An aspartate on one of the target's strands stood out at this site, because the starting nanobody met it through both a salt bridge and a backbone hydrogen bond. The target was a DUF7683 domain-containing protein from Nocardiaceae, possibly just one domain of it. All structures and outcomes here were computed, and none was measured in an experiment.

Target: MNHMWYLEAFDRESALQVRDYAMPGLNTATLKKLLNLGDTVEIGGVKYPLEAGGYDIPPETLPSFAEYIDETFKLDDSQDYQVGFYDE

Starting nanobody: QVQLQESGGGLVQAGGSLRLSCAASGSIANAKRLGWYRQAPGKQRELVAAIAANGIIGYANSVKGRFTISRDNAANTVYLQMNSLKPEDTAVYYCNVALPVTAIIFFDYWGQGTQVTVSS

Predicted starting complex, target first:
């Protein structure tokens, strides 16, 4: 069990998670660049590492994340995608 | 920073009912998603029930018709009513609330979990 970034797919109409996809080659520095993030996320004046946050993925950026998925993956226009840092 | 505390778990015979509560230390009214997950021994964590920001409620097929998720924004609490419980429902149940920070950034908050054990 390793902490890593996952791409999570949610069905837009049902609100349910369809599944997630491990992205073992994606590191936080790359995530920061792909989403044009600062060094931290901030809540209530407190700064946290980017790994503490979850990120909604714009459709135009999604193909860049798909490059890091180590299994069969097909983009689905009926789904919303986000990324998060966790164990499976 | 929001903290979540689950309660209502325990041991129950098959066919019985339990009601889980998840009290949040802050407002959950603007959650992008809130719900209940569970993790059984040797299995991956799975989404059981969720309420999306637009109010759509979803249930995993394995619990549909038996479980009901609800929320009370004034009390900052999420509930899971579990009826007709089966041994297969045995798991640690986790409350989850995803709160937006910016247009693309959100934080997931998790409770520590409450054990539900259903005996045959």
């Amino acid at each position: 069990m390793n902490h890593m970034w996952y791409l999570e797919a949610f069905d837009r109409e049902s609100a349910l998670q369809v599944r997630d996809y491990a992205m073992p080659g994606l590191n936080t520095a790359t995530l920061k660049k792909l989403l044009n993030l600062g060094d931290t996320v901030e809540i209530g004046g407190v700064k946290y590492p980017l790994e503490a946050g979850g990120y909604d993925i714009p459709p135009e950026t999604l193909p860049s994340f798909a490059e890091y998925i180590d299994e069969t993956f097909k983009l689905d226009d009926s789904q919303d995608y986000q990324v998060g840092f966790y164990d499976e | 920073q929001v903290q979540l505390q689950e309660s209502g778990g325990g041991l129950v015979q098959a066919g019985g009912s339990l009601r889980l509560s998840c009290a949040a230390s802050g407002s959950i009214a603007n959650a992008k998603r809130l719900g209940w997950y569970r993790q059984a021994p040797g299995k991956q964590r799975e989404l059981v029930a969720a309420i999306a920001a637009n109010g759509i409620i979803g249930y995993a097929n394995s619990v549909k018709g038996r479980f009901t998720i609800s929320r009370d924004n004034a009390a900052n609490t999420v509930y899971l009513q579990m009826n007709s419980l089966k041994p297969e429902d045995t798991a640690v149940y986790y409350c989850n609330v995803a709160l937006p920070v910016t247009a693309i950034i959100f934080f997931d908050y998790w409770g520590q979990g409450t054990q539900v054990t259903v005996s045959s």

Numbering runs sequentially along each chain, not by an antibody scheme. That aspartate, target D56, paired with the binder's K32 in CDR1, while CDR3 lay along target G54 to D56 and covered a hydrophobic patch around V41 and I43. CDR2 and framework residue L47 faced the target loop from E13 to L16. The starting design served as the first running best.

## Mutant 1: positions 56, 104 and 107

With I56->P, I104->V and F107->I, the modelled interface deteriorated sharply. Binder I56 had rested on target E13 and S14, I104 had hydrogen-bonded to the D56 backbone, and F107 had covered V41, I43, Y48, A52 and G53. The mutant could not be placed reliably. Losing the broad ring may have hurt, but the substitutions were not separated.

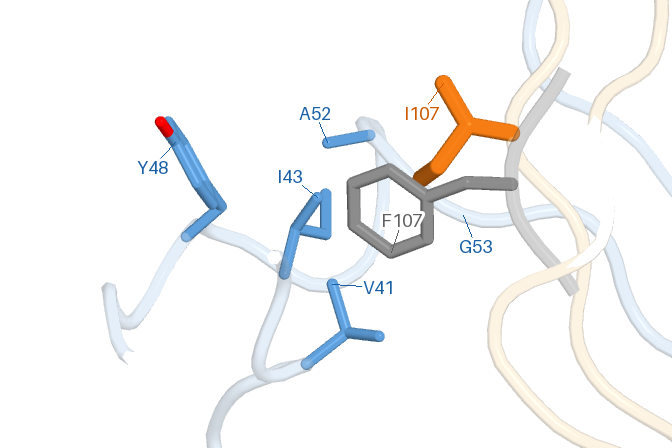
F107->I beside target V41, I43 and Y48, with the old side chain gray, the new one orange and target residues blue. The close-ups each come from a single predicted structure, whose polar contacts are dashed; the text counts only contacts that most of the models share.

## Mutant 2: positions 56, 103 and 104

The combination I56->Q, A103->H and I104->W was predicted to weaken binding, and its pose was uncertain. Glutamine made the side chain against target E13 and S14 polar. The other substitutions added bulk near target D56, which A103 had only grazed and I104 had held by the backbone. Any of them could have been responsible.

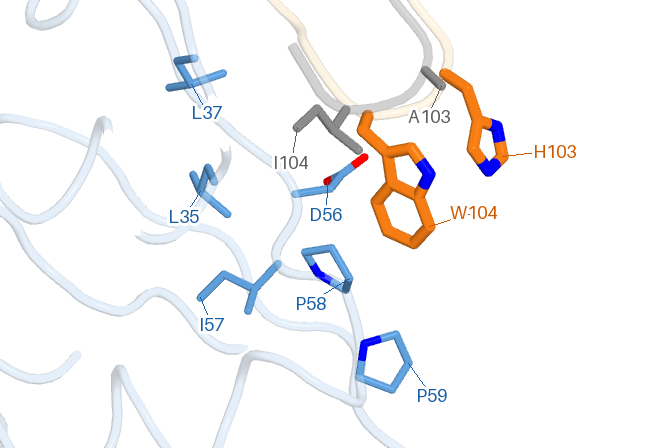
I104->W and A103->H near target L35, L37 and D56.

## Mutant 3: position 58

G58->D alone made the modelled interface much worse. This CDR2 glycine had just brushed target S14 and L16, and the aspartate version found no dependable pose. A light contact can mean there is little room for a side chain, and here crowding seemed plausible.

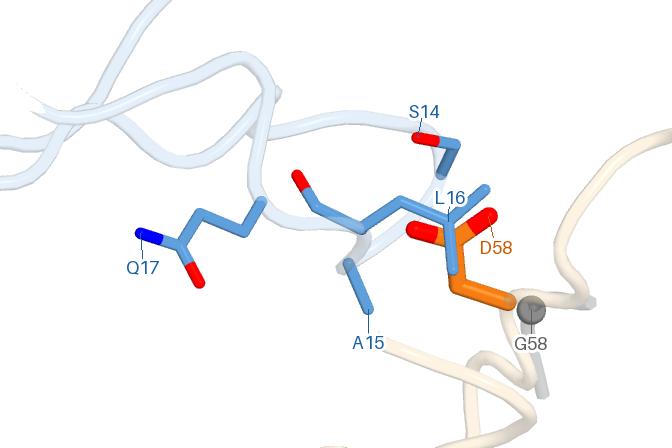
G58->D laid onto the earlier design's pose, beside target S14, A15, L16 and Q17.

## Mutant 4: positions 32, 104 and 107

Together, K32->Y, I104->L and F107->W were predicted to weaken binding greatly, leaving no trustworthy pose. Tyrosine lacks the charge that paired K32 with target D56, and tryptophan may have been too large for the patch under F107. Leucine could in principle have kept I104's backbone bond. The individual costs stayed unknown.

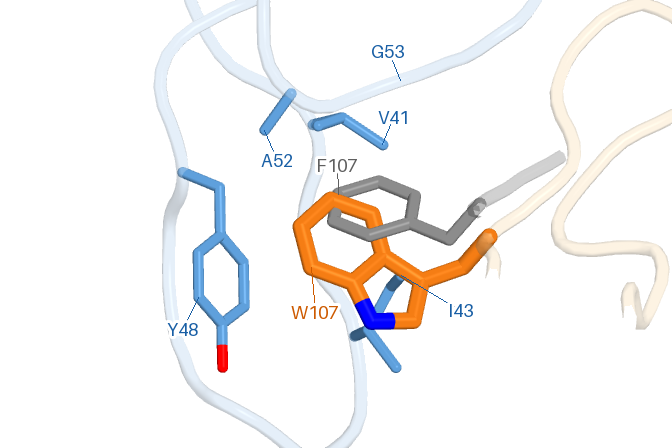
F107->W with target V41, I43, Y48, A52 and G53.

## Mutant 5: position 109

After Y109->Q in CDR3, the modelled interface deteriorated and the pose became doubtful. The tyrosine had made only glancing contact with target I43, which hardly explained the loss. Its ring may have helped support the binder's own loop.

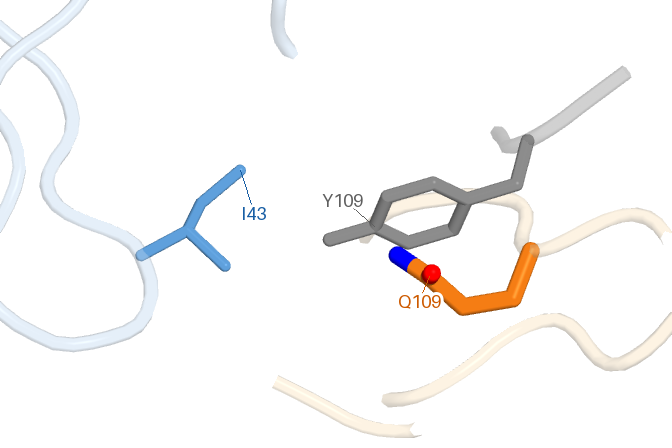
Y109->Q next to target I43.

## Mutant 6: positions 52 and 106

Pairing A52->T with F106->Y caused a large predicted loss of binding. Binder A52 in CDR2 had skimmed target A15. F106 had hydrogen-bonded to the G54 backbone and lain across G54, Y55, D56 and Q82. Both substitutions added a hydroxyl and some bulk, but without a reliable pose neither could be singled out.

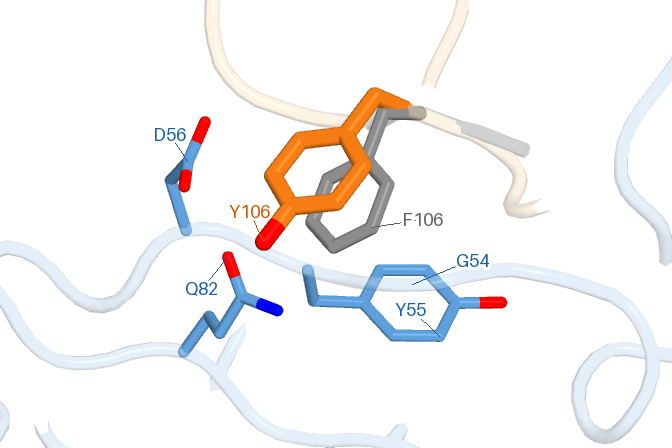
F106->Y laid onto the earlier design's pose, with target G54, Y55, D56 and Q82.

## Mutant 7: position 106

On its own, F106->N was predicted to weaken binding severely, and the placement was unresolved. Asparagine can form the same backbone bond to target G54, but its small polar side chain cannot cover the surface from G54 to D56 and Q82. The ring's packing therefore seemed important.

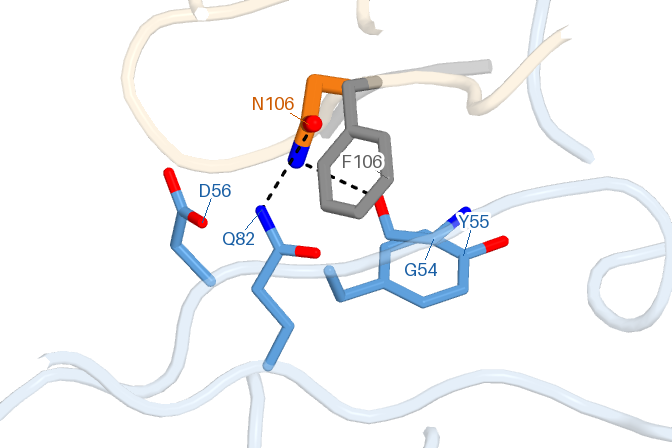
F106->N facing target G54, Y55, D56 and Q82.

## Mutant 8: position 58

With G58->Y, the modelled interface deteriorated badly and no convincing pose emerged. A large ring now stood where glycine had narrowly met target S14 and L16. Since neutral tyrosine fared like aspartate, lack of space was a likelier explanation than charge.

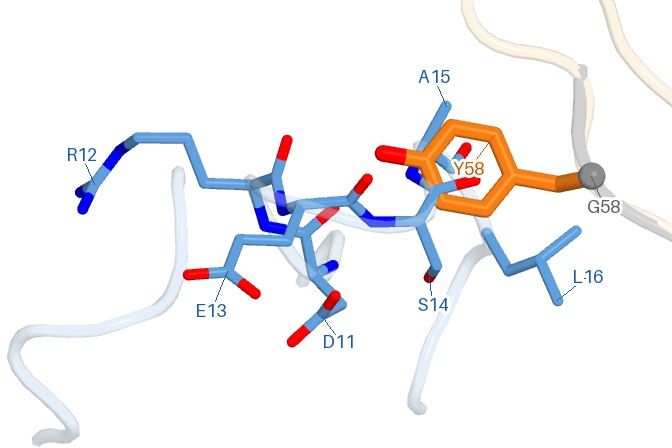
G58->Y laid onto the earlier design's pose, along the target loop from D11 to L16.

## Mutant 9: positions 32, 58 and 106

Combining K32->R, G58->N and F106->L gave far weaker predicted binding and an unsettled pose. Arginine retained the charge that had suited target D56, but asparagine added bulk by S14 and L16, and leucine removed the ring over G54 and Y55. Those last positions had already proved sensitive, so this said little about arginine.

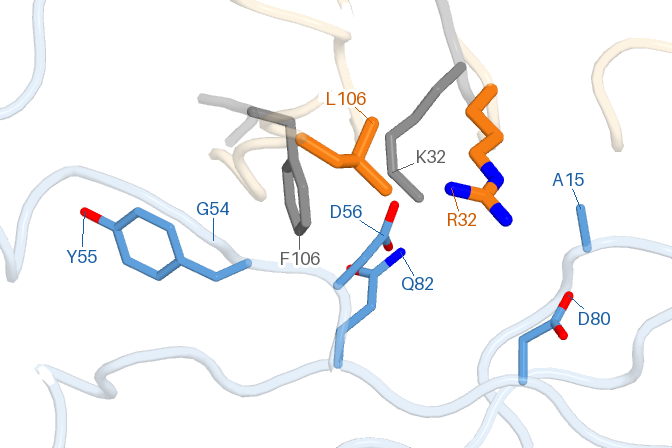
F106->L and K32->R near target G54, Y55, D56 and Q82.

## Mutant 10: position 107

The substitution F107->L made the modelled interface deteriorate steeply, with no secure placement. Leucine is hydrophobic too, so that property was apparently insufficient. Phenylalanine's flat ring probably fitted the shape of the patch formed by target V41, I43, Y48, A52 and G53.

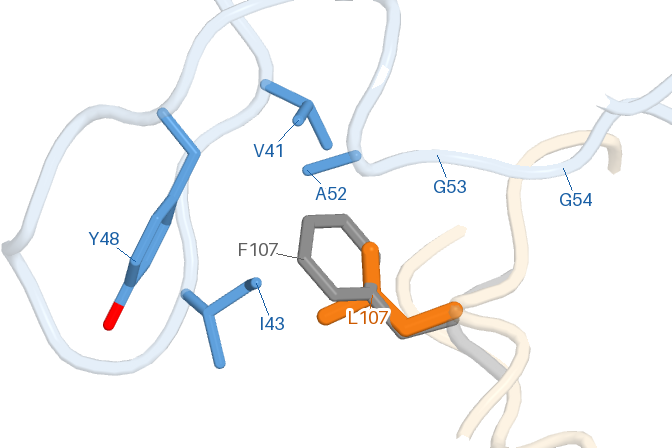
F107->L against target V41, I43, Y48, A52 and G53.

## Mutant 11: position 104

I104->S was predicted to weaken binding, and the pose was unreliable. Isoleucine's bond to target D56 ran between backbones, which serine could also manage, so that contact did not explain the result. The branched side chain may have helped keep CDR3 extended against the target strand.

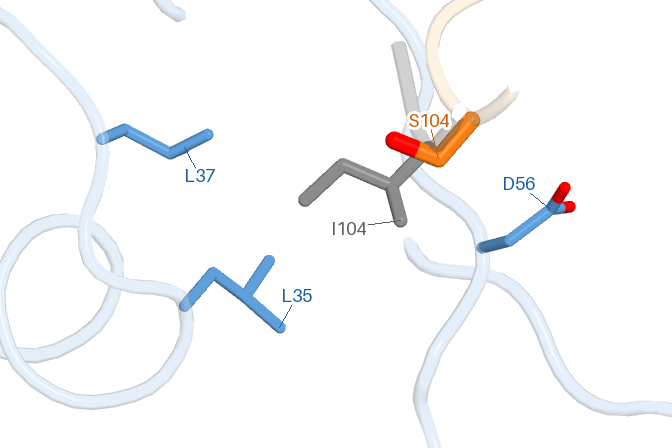
I104->S near target L35, L37 and D56.

## Mutant 12: position 58

Under G58->S the modelled interface deteriorated, though less than with aspartate or tyrosine. The pose was again uncertain. Even a small side chain seemed unwelcome beside target S14 and L16, consistent with tight clearance or a need for glycine's backbone freedom.

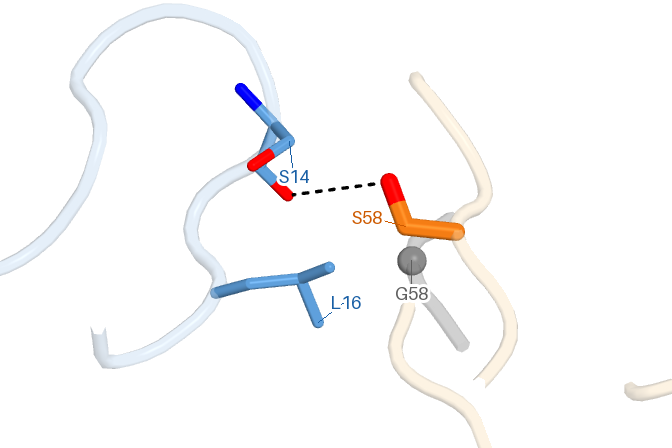
G58->S beside target S14 and L16.

## Mutant 13: positions 50, 59 and 106

With A50->V, Y59->I and F106->Y, the modelled interface improved greatly, and this became the running best. In CDR2, V50 settled against target A15, which alanine had scarcely reached, while position 59 stayed in faint contact with L16. Y106 kept the G54 backbone bond and its packing on G54, Y55 and Q82, gaining a hydrogen bond to Q82 but losing the packing on D56. Better filling at A15 was a plausible contributor, although no substitution was isolated.

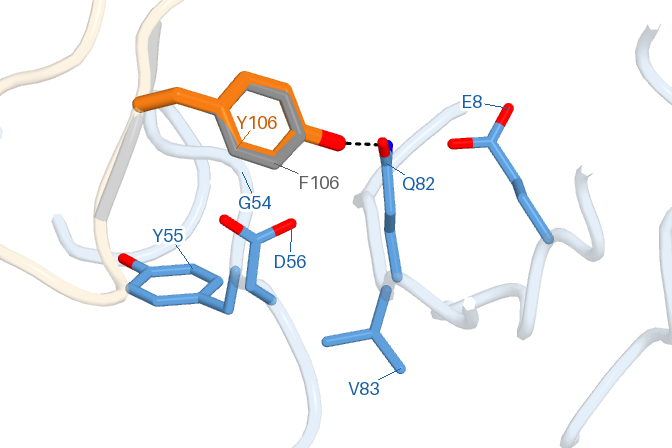
F106->Y with target G54, Y55, D56 and Q82.

## Mutant 14: positions 52 and 106

Adding A52->T and the reversion Y106->F was predicted to strengthen binding, and both were carried forward. F106 gave up the hydrogen bond to target Q82 and recovered its packing on D56. T52, like alanine, only skimmed A15. Credit could not be divided, but tyrosine's extra bond was evidently dispensable. Threonine had also been part of mutant 6, so its effect likely depended on the accompanying residues.

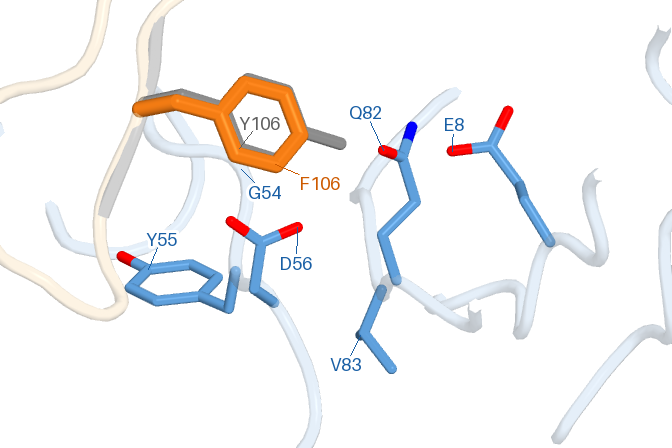
Y106->F with target G54, Y55, D56 and Q82.

## Mutant 15: positions 32, 52 and 59

The set K32->L, T52->S and I59->Y brought a large deterioration in the modelled interface. The salt bridge to target D56 disappeared, leaving L32 in marginal contact. S52 and Y59 remained at the fringes of A15 and L16, and binder I56 gained packing on S14 and A15 without rescuing the mutant. The lost charge pair was the clearest suspect, though not tested alone.

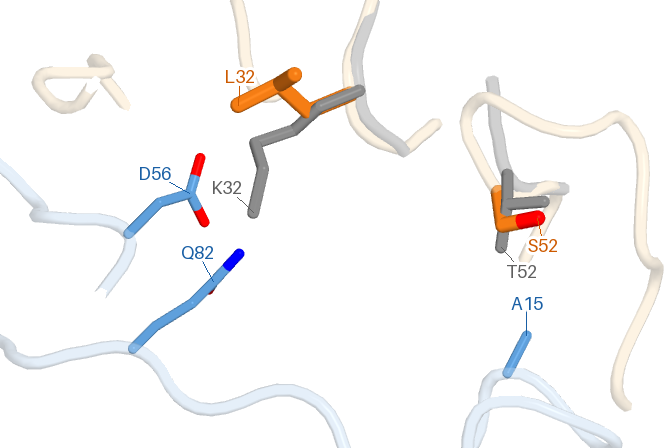
K32->L and T52->S with target A15, D56 and Q82.

## Mutant 16: positions 32 and 107

K32->Y with F107->I was predicted to weaken binding drastically, and no credible pose remained. The pair removed both the charge opposite target D56 and the ring over V41, I43 and Y48. Either loss might have sufficed, and the earlier gains did not compensate.

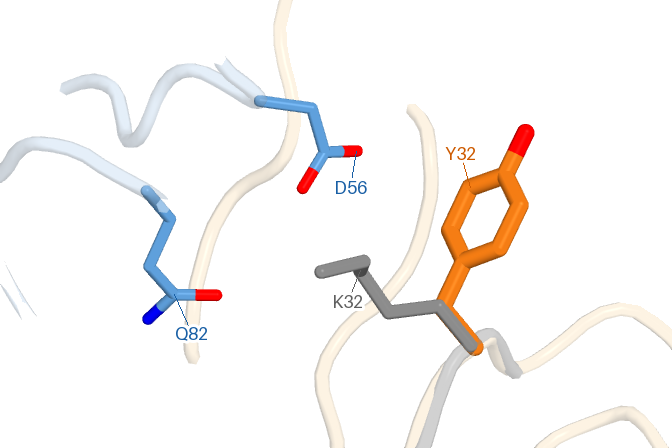
K32->Y laid onto the earlier design's pose, beside target D56 and Q82.

## Mutant 17: position 50

Following V50->P, the modelled interface improved, giving a new running best. Valine had packed against target A15, whereas proline nestled against both A15 and L16. Its compact nonpolar ring appeared to suit these aliphatic side chains, and this time the gain belonged to a single substitution.

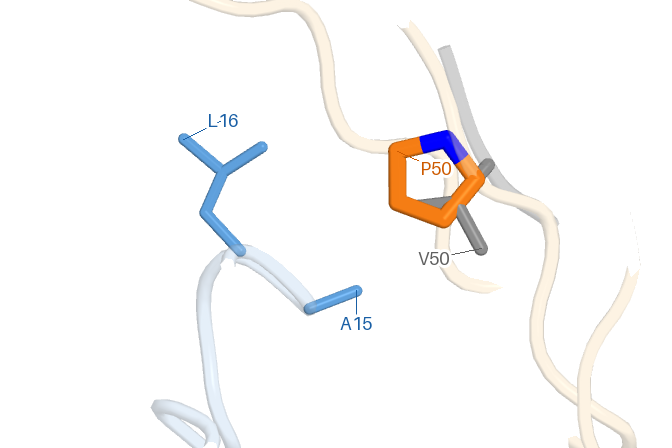
V50->P against target A15 and L16.

## Mutant 18: positions 56 and 58

I56->V together with G58->L produced much weaker predicted binding and an indeterminate pose. In the running best, binder I56 had lightly brushed target R12 to A15, and G58 had grazed S14 to L16. Given the earlier results at position 58, leucine was the likelier cause, though valine was not cleared.

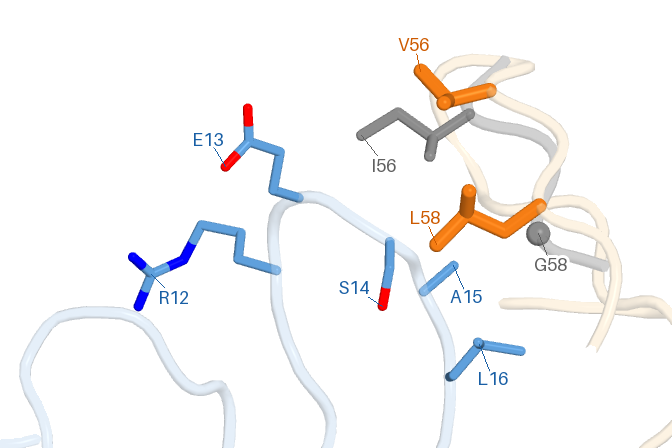
I56->V and G58->L laid onto the earlier design's pose, along target R12 to L16.

## The overall best

Mutant 17 was the best design, differing from the start by A50->P, A52->T and Y59->I, all in CDR2. Its modelled interface was much improved over the start and was predicted with confidence.

Final nanobody: QVQLQESGGGLVQAGGSLRLSCAASGSIANAKRLGWYRQAPGKQRELVAPITANGIIGIANSVKGRFTISRDNAANTVYLQMNSLKPEDTAVYYCNVALPVTAIIFFDYWGQGTQVTVSS

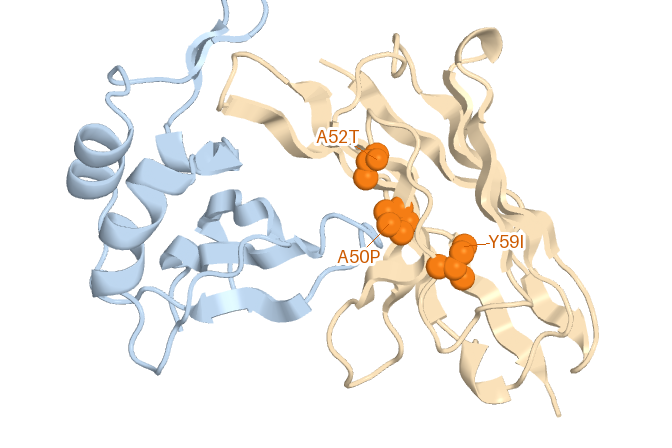
The final complex, with the target pale blue, the binder pale orange and side chains that differ from the start as orange spheres.

The predictions favored a CDR3 that paired its backbone with target D56 and G54 through I104 and F106, with I105 against L37, V41 and Y55. They favored phenylalanine at 107 and an aromatic ring at 106, where tyrosine also worked in one context. Lysine at 32 supplied the charge for D56, and both it and R33 hydrogen-bonded to Q82, with R33 also resting on F10.

Against target A15 and L16, the predictions favored a compact nonpolar residue at binder position 50, proline over valine, and glycine at 58. T52 and I59 accompanied gains but were never isolated. The changes to avoid were any of the tested side chains at 58, loss of the ring at 106 or 107, the polar replacements tried at 104 and 109, and probably removal of the positive charge at 32.